Researcher: One arginine stands out at this site, on a strand of the target, a cupin domain-containing protein from Mesorhizobium. The binder is a nanobody, numbered sequentially along its chain.

The target is: MAEDVKNLTVESGTTLSYRNHPLCDVNDHVVRMSVMTEAFYWHLHPDSDEVFMGIEGRLAIDLEHTTVELGPNDLYCVKKGMAHRTRPLTERSVNLTLERAIMETIRIESPTPG

The starting nanobody is: EVQLVESGGGLVQPGGSLRLSCAASGYDISSYAFGWYRQAPGKGREFVAAINYRGYINYADSVKGRFTISRDNSKNTVYLQMNSLRAEDTAVYYCAAKSRSDRFMSYWGQGTQVTVSS

Modelled complex:
């Protein structure tokens, strides 16, 4: 089924500190947009990889042992089961994700120092 | 708010069949995606099958060819037909649902026990 053309600048308009919404369905997957001004909580997806694509600003993806930084045109795939969180490195960040339309999200606490 | 009620679990011999039902109350389910998950003793919860709002279906590799998910929007019900059951399919089976806008499953049923035993 044909869908309307999505303009990513228009789609990223929000005053919320975090907004995540679907842009288009791709069979059993979905492209979603995240707009962030604050860090998201630690979590993992046991049943889906998650591709991140930078659009605006800069985004950090914290992993257990390292941090990956995405700017516009950067792409990174967080593999299923990998604990991670996202946070803007700029006043705000915009990224897309590609992920299964139905995936489990397990919230976890931050890795505890000590 | 969506409430989900599973039914159809029970005890069955290896090679047998069961049909699980997930009745959704309070809303038209045509705009919701549904998934079946299971949790065996001593294991984490695992994905089994899903059907999205456009009818695309996905299965875990361990159940492909044996399990069939379907939905009947007129009855607000989702089904899991489980054939050729094996001992390793023993678990509590959960129905879960989310709207298209939700990123994660927002609604979960109480679970129904499936036991495959000779």
């Amino acid at each position: 089924m044909a869908e309307d053309v999505k303009n990513l600048t228009v789609e990223s308009g929000t005053t919320l500190s975090y907004r995540n919404h679907p842009l288009c369905d791709v069979n059993d997957h979905v492209v979603r947009m995240s707009v962030m001004t604050e860090a998201f909580y630690w979590h993992l997806h046991p049943d889906s990889d998650e591709v991140f694509m930078g659009i605006e600003g800069r985004l950090a993806i914290d992993l257990e042992h390292t941090t990956v930084e995405l700017g516009p045109n950067d792409l990174y795939c967080v593999k299923k089961g990998m604990a991670h969180r996202t946070r803007p490195l700029t006043e705000r960040s915009v990224n897309l994700t590609l992920e299964r339309a139905i995936m489990e999200t397990i919230r976890i606490e931050s890795p505890t120092p000590g | 708010e969506v409430q989900l009620v599973e039914s159809g679990g029970g005890l069955v011999q290896p090679g047998g069949s069961l049909r699980l039902s997930c009745a959704a109350s309070g809303y038209d389910i045509s705009s919701y995606a549904f998934g079946w998950y299971r949790q065996a003793p001593g294991k984490g919860r695992e994905f089994v099958a899903a059907i999205n709002y456009r009818g695309y279906i996905n299965y875990a590799d361990s159940v492909k060819g044996r399990f069939t998910i379907s939905r009947d929007n007129s009855k607000n019900t989702v089904y899991l037909q489980m054939n050729s059951l094996r001992a390793e399919d023993t678990a509590v089976y959960y129905c879960a649902a989310k709207s298209r806008s939700d990123r994660f499953m927002s609604y979960w049923g109480q679970g129904t026990q499936v036991t495959v035993s000779s």

How does that arginine meet the binder?

Modeller: Target Arg32 hydrogen-bonds to the CDR3 backbone. Nearby target loops offer an acidic stretch around Asp28 and a greasy patch at Ala101 and Ile102. All the structures and binding effects here are computed, not measured.

Researcher: Call the best design so far the reference, and build each mutant on it. What does F34M in CDR1 do?

Modeller: It gives a predicted gain and becomes the reference. Either side chain only grazes target Ile102, so the effect may be indirect. Binder Ala33 shifts from target Ile102 to Ala101, and framework Tyr37 picks up target Asp47, while binder Ala50 and Lys98 lose contacts.

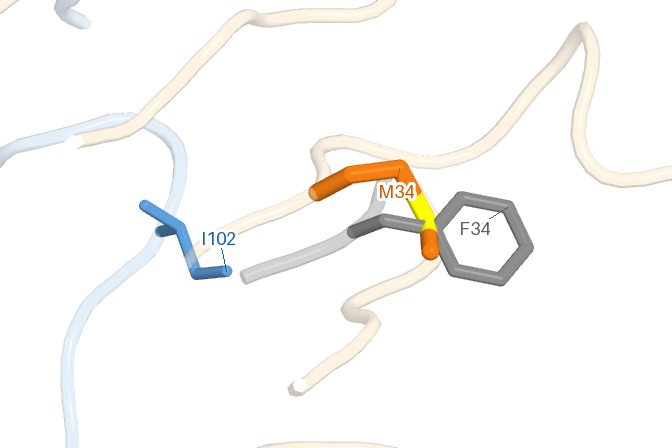
F34M beside target Ile102, with the old side chain gray, the new one orange and the target blue. Here and below, any dashes link polar atoms that lie close in one sampled model; the text goes by what most predictions agree on, which may be fewer bonds.

Researcher: What about R103P in CDR3?

Modeller: The modelled interface deteriorates sharply, and the reference stands. The arginine hydrogen-bonds to target Tyr18 and rests against Asn20 and Phe40. The mutant has no reliable pose, so I can only infer that this loop, as it stands, misses those contacts or accommodates proline poorly.

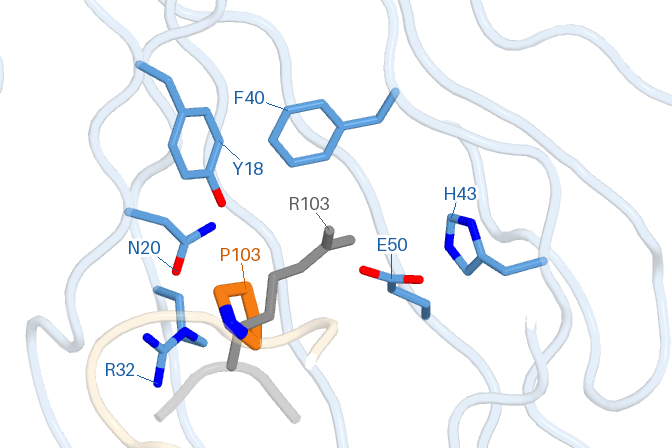
R103P with target Tyr18, Asn20, Arg32 and Phe40.

Researcher: And N52V in CDR2?

Modeller: That is computed to be favorable and is kept. Asparagine hydrogen-bonds to the backbone of target Asn27, whereas valine lies against target Asp28 and Ala101, and binder Ala33 regains Ile102. Nonpolar contact seems worth more here than that hydrogen bond.

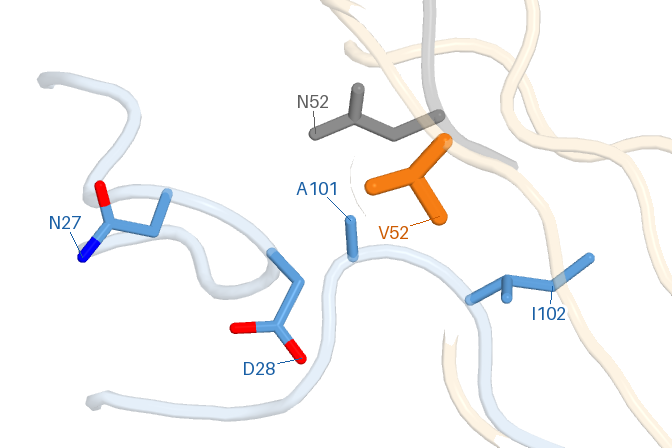
N52V with target Asn27, Asp28, Ala101 and Ile102.

Researcher: How does A33Y fare in CDR1?

Modeller: It brings a large predicted loss and is dropped. Alanine's methyl group sits against target Ile102, and with tyrosine no dependable pose emerges. There is probably too little room for a ring.

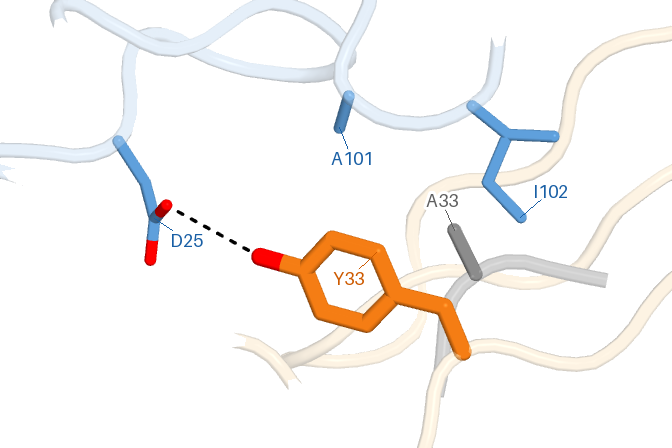
A33Y with target Asp25, Ala101 and Ile102.

Researcher: What happens with K98N in CDR3?

Modeller: The mutant is predicted to bind far more weakly, so Lys98 stays. Lysine lies close to the like charge of target Arg32, but it also touches Ile102. The mutant cannot be placed with confidence; perhaps short, polar asparagine cannot replace lysine's long hydrocarbon stem.

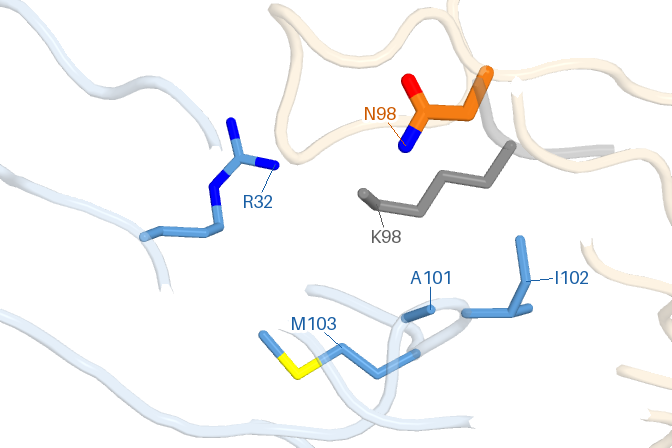
K98N with target Arg32, Ala101, Ile102 and Met103.

Researcher: Take Y53R in CDR2 with R100Y and S106L in CDR3.

Modeller: The modelled interface improves, and all three carry forward. The salt bridge to target Asp25 passes from binder position 100 to Arg53, which gives up tyrosine's contact with target Ala101. Binder Tyr100 now touches that alanine and retains the backbone hydrogen bond to Arg32. Leu106 reaches target Ile102 and Glu104, where serine had no steady partner, though binder Met105 loses Ile102. No single mutation can take the credit.

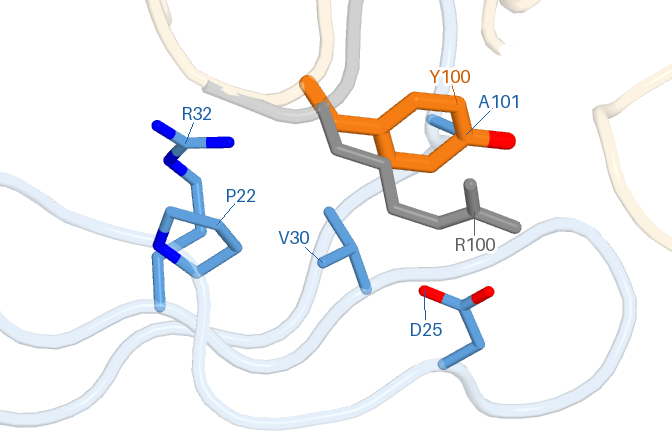
R100Y with target Pro22, Asp25, Val30, Arg32 and Ala101.

Researcher: What about A33V, R103A and F104V together?

Modeller: They are computed to be strongly unfavorable, and none is kept. In the reference, binder Ala33 touches target Ala101 and Ile102, Arg103 forms salt bridges with target Glu50 and Glu99, and Phe104 covers target Tyr18, Phe40 and Thr105. The mutant has no trustworthy pose. Crowding at 33 or shrinking the CDR3 side chains could each contribute.

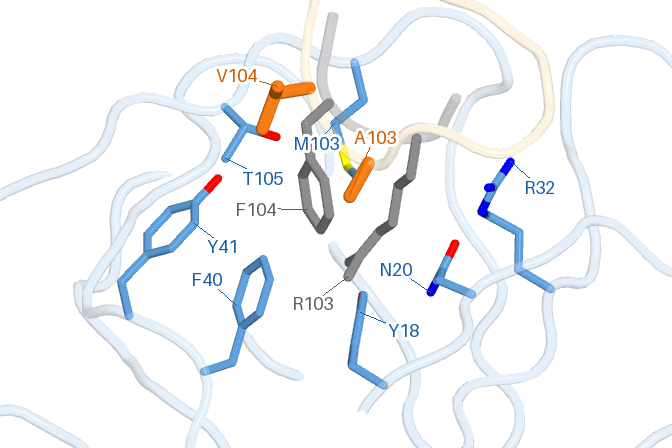
R103A and F104V with target Tyr18, Asn20, Arg32, Phe40 and Thr105.

Researcher: And Y56H in CDR2, with D102W and L106G in CDR3?

Modeller: The predicted loss is large, leaving the reference unchanged. Binder Tyr56 hydrogen-bonds to target Asn27 and leans on Asp28, while binder Asp102 hardly reaches Arg32. Glycine removes the side chain that Leu106 lays on target Ile102 and Glu104. With no convincing pose for the mutant, the cause stays open.

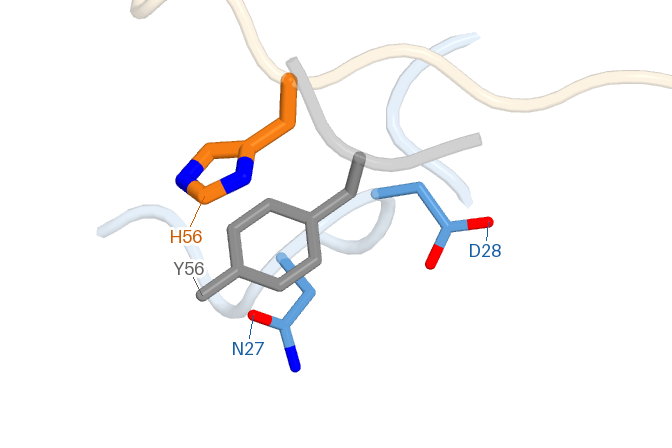
Y56H with target Asn27 and Asp28.

Researcher: How do A33S and L106I compare?

Modeller: That pair is predicted to bind more weakly and is set aside. Binder Ser33 keeps target Ala101, and Ile106 keeps target Glu104, but both let go of Ile102. Added polarity at one position and altered branching at the other may leave that hydrophobic side chain less well covered.

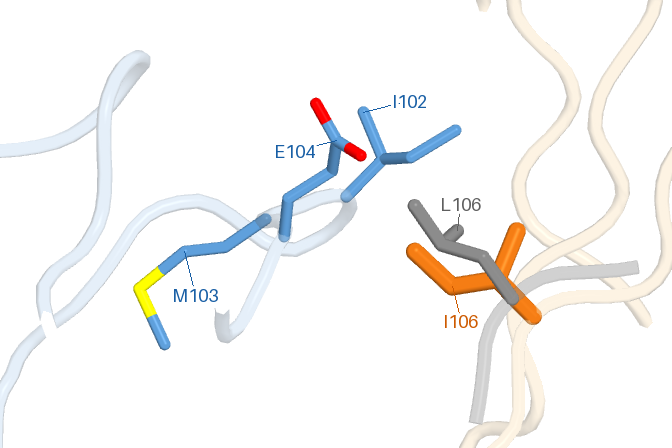
L106I with target Ile102, Met103 and Glu104.

Researcher: What does R103P do alongside F104I?

Modeller: The result is a predicted gain, and both join the reference. Proline still touches target Asn20 and Arg32; the salt bridges to Glu50 and Glu99 go, but so does the like charge beside Arg32. Isoleucine holds target Phe40 and Thr105 without reaching Tyr18. Since R103P alone was strongly unfavorable earlier, its effect appears to depend on the new neighbor or the intervening mutations.

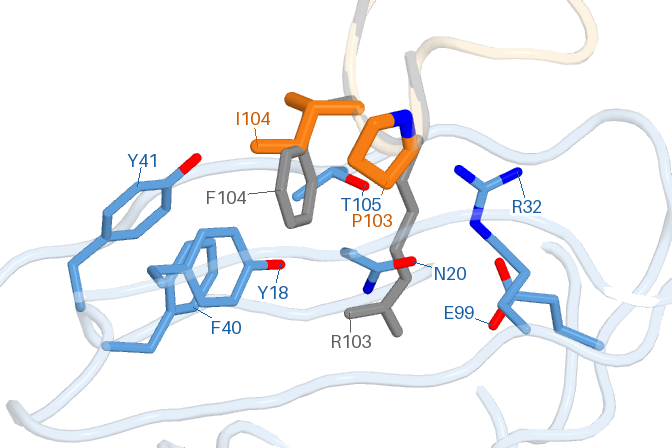
R103P and F104I with target Tyr18, Asn20, Arg32, Phe40 and Thr105.

Researcher: Consider V52T, Y56V and Y100F.

Modeller: The modelled interface deteriorates greatly, so the reference holds. Binder Thr52 only brushes target Asp28 and Ala101, where valine sat firmly. Val56 stays against target Asn27 and Asp28 but cannot make tyrosine's hydrogen bond. Phe100 loses both target Pro22 and the backbone bond to Arg32, which suggests the loop shifts. New contacts from binder Tyr37 and Ala50 apparently do not compensate.

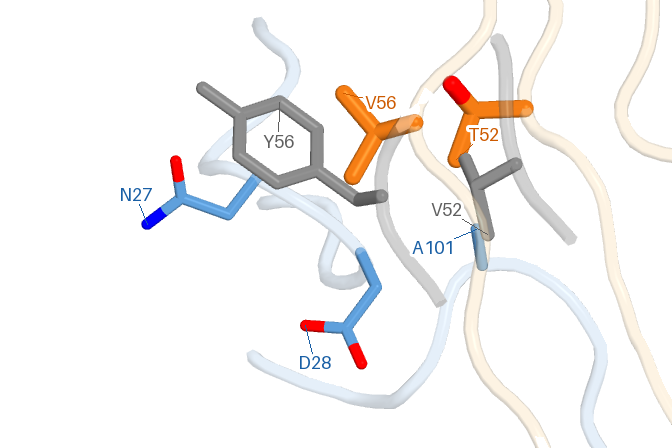
V52T and Y56V with target Asn27, Asp28 and Ala101.

Researcher: What about M34F, V52M and S101F?

Modeller: These are computed to be favorable and make the new reference. Binder Met52 keeps target Asp28 and trades Ala101 for Ile102. Phe101 adds contact with target Pro22, a good partner for an aromatic ring, while preserving the backbone bond to Arg32. The restored Phe34 still only skims Ile102. Binder Arg54 gains salt bridges to target Glu3 and Asp25, and Asn58 hydrogen-bonds to Asp28, although Ala33 and Tyr37 shed contacts. The individual contributions cannot be separated.

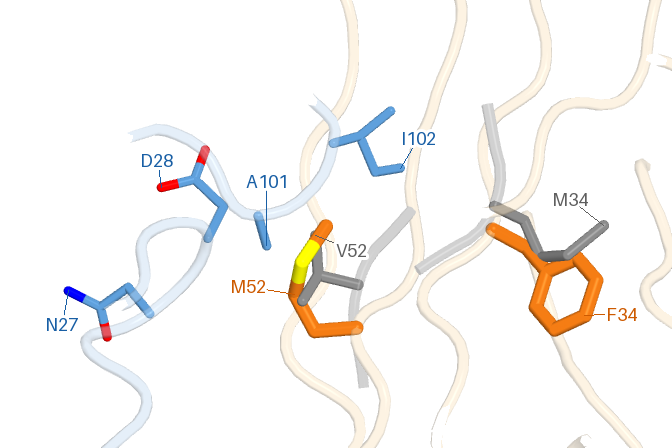
V52M and M34F with target Asn27, Asp28, Ala101 and Ile102.

Researcher: And F34L with K98R?

Modeller: They give a predicted loss and are not adopted. Leu34 remains marginal to target Ile102. Arg98 keeps Ile102 and adds a salt bridge to target Glu99 and backbone hydrogen bonds, but sits near the positive Arg32. Meanwhile binder Met52 loses Ile102, and Tyr100 loses target Pro22 and Cys24. Those costs may outweigh the new bonds.

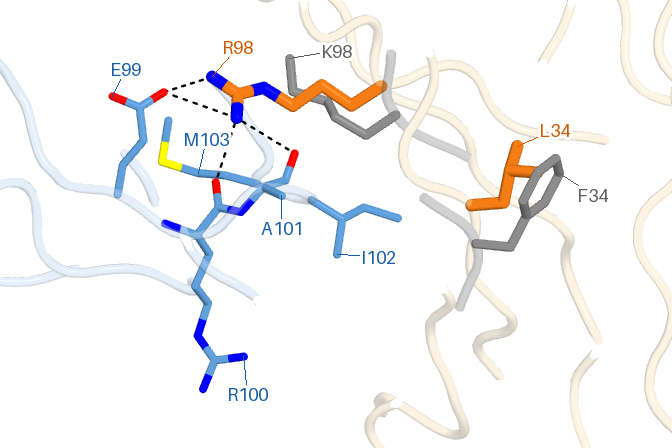
K98R and F34L with target Glu99, Arg100, Ala101, Ile102 and Met103.

Researcher: What does M52K do?

Modeller: It is predicted to bind much more weakly, and methionine stays. Met52 lies against target Asp28 and Ile102, while the lysine mutant finds no credible pose. Despite the nearby aspartate, a charge against the isoleucine is probably costly, consistent with the earlier preference for valine over asparagine.

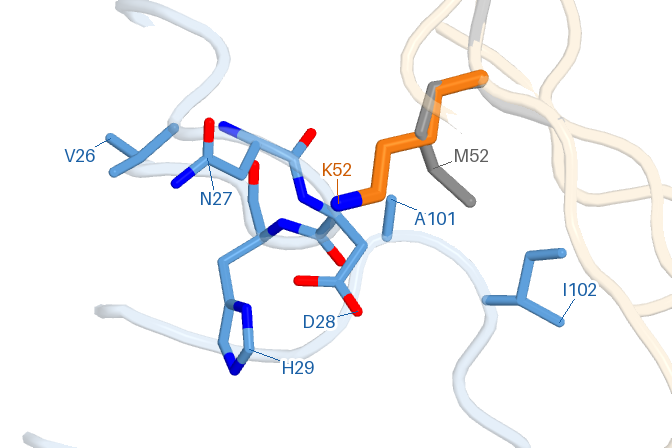
M52K laid onto the earlier design's pose, with target Asn27, Asp28, Ala101 and Ile102.

Researcher: How about Y100D?

Modeller: The modelled interface deteriorates severely, so tyrosine remains. Binder Tyr100 spreads across target Pro22, Cys24, Asp25 and Val30 and hydrogen-bonds to the Cys24 backbone. Aspartate keeps only Pro22 and the backbone bond to Arg32, and binder Met52 and Lys98 both leave Ile102. A small acid likely covers this strand poorly and may be repelled by Asp25.

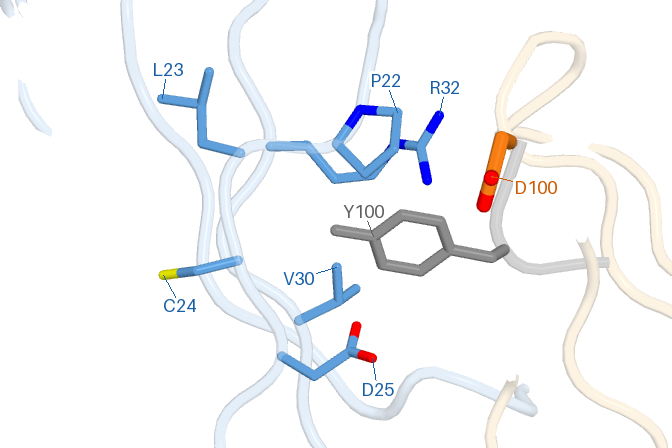
Y100D with target Pro22, Cys24, Asp25, Val30 and Arg32.

Researcher: What about F34M, R54A and N58Y?

Modeller: The combination is computed to be heavily unfavorable and is discarded. Binder Ala54 forfeits the salt bridges to target Glu3 and Asp25. Tyr58 swaps the hydrogen bond to target Asp28 for packing there and a bond to target Arg100. Met34 remains peripheral, while Met52 loses Ile102 and binder Tyr100 loses Cys24. The missing salt bridges are a plausible cause, but R54A is not isolated.

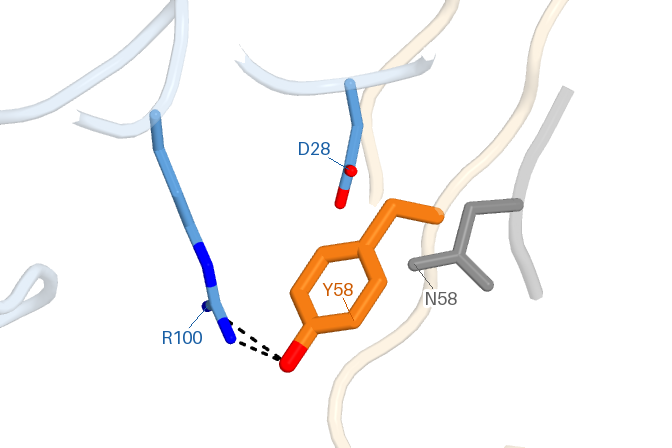
N58Y with target Asp28 and Arg100.

Researcher: Which design is best overall?

Modeller: The reference made by M34F, V52M and S101F. It has a confidently modelled interface and is predicted to bind far more tightly than the start, from which it differs by N52M, Y53R, R100Y, S101F, R103P, F104I and S106L.

Its sequence is: EVQLVESGGGLVQPGGSLRLSCAASGYDISSYAFGWYRQAPGKGREFVAAIMRRGYINYADSVKGRFTISRDNSKNTVYLQMNSLRAEDTAVYYCAAKSYFDPIMLYWGQGTQVTVSS

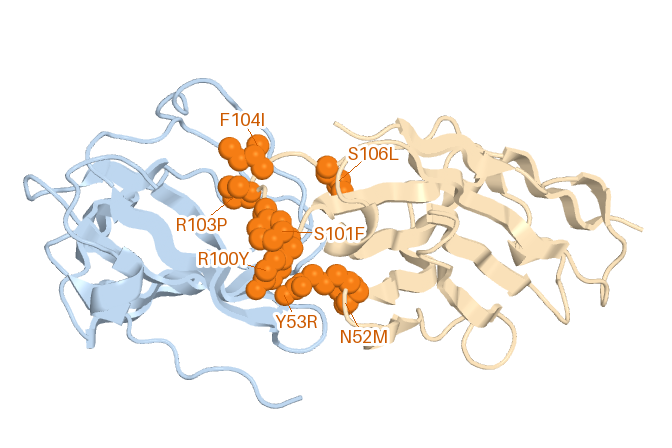
The final complex, with the target pale blue, the binder pale orange and side chains that differ from the start as orange spheres.

Researcher: So what does this target want from a binder?

Modeller: The predictions favor nonpolar cover for target Ile102, from a small Ala33, a hydrophobic residue at 52 and the stem of Lys98, with Leu106 nearby on Glu104. They favor aromatic rings at binder 100 and 101 over target Pro22, with Tyr100 extending to Cys24 and Val30 and the backbone bonded to Arg32. Binder Pro103 and Ile104 work as a pair against target Asn20, Arg32, Phe40 and Thr105. In CDR2, arginines at 53 and 54 complement target Asp25 and Glu3, while Tyr56 and Asn58 meet the Asn27 and Asp28 loop, though that evidence comes from combined mutations. The predictions argue against bulk at binder 33, a positive charge at 52, a short polar side chain at 98 and an acid at 100.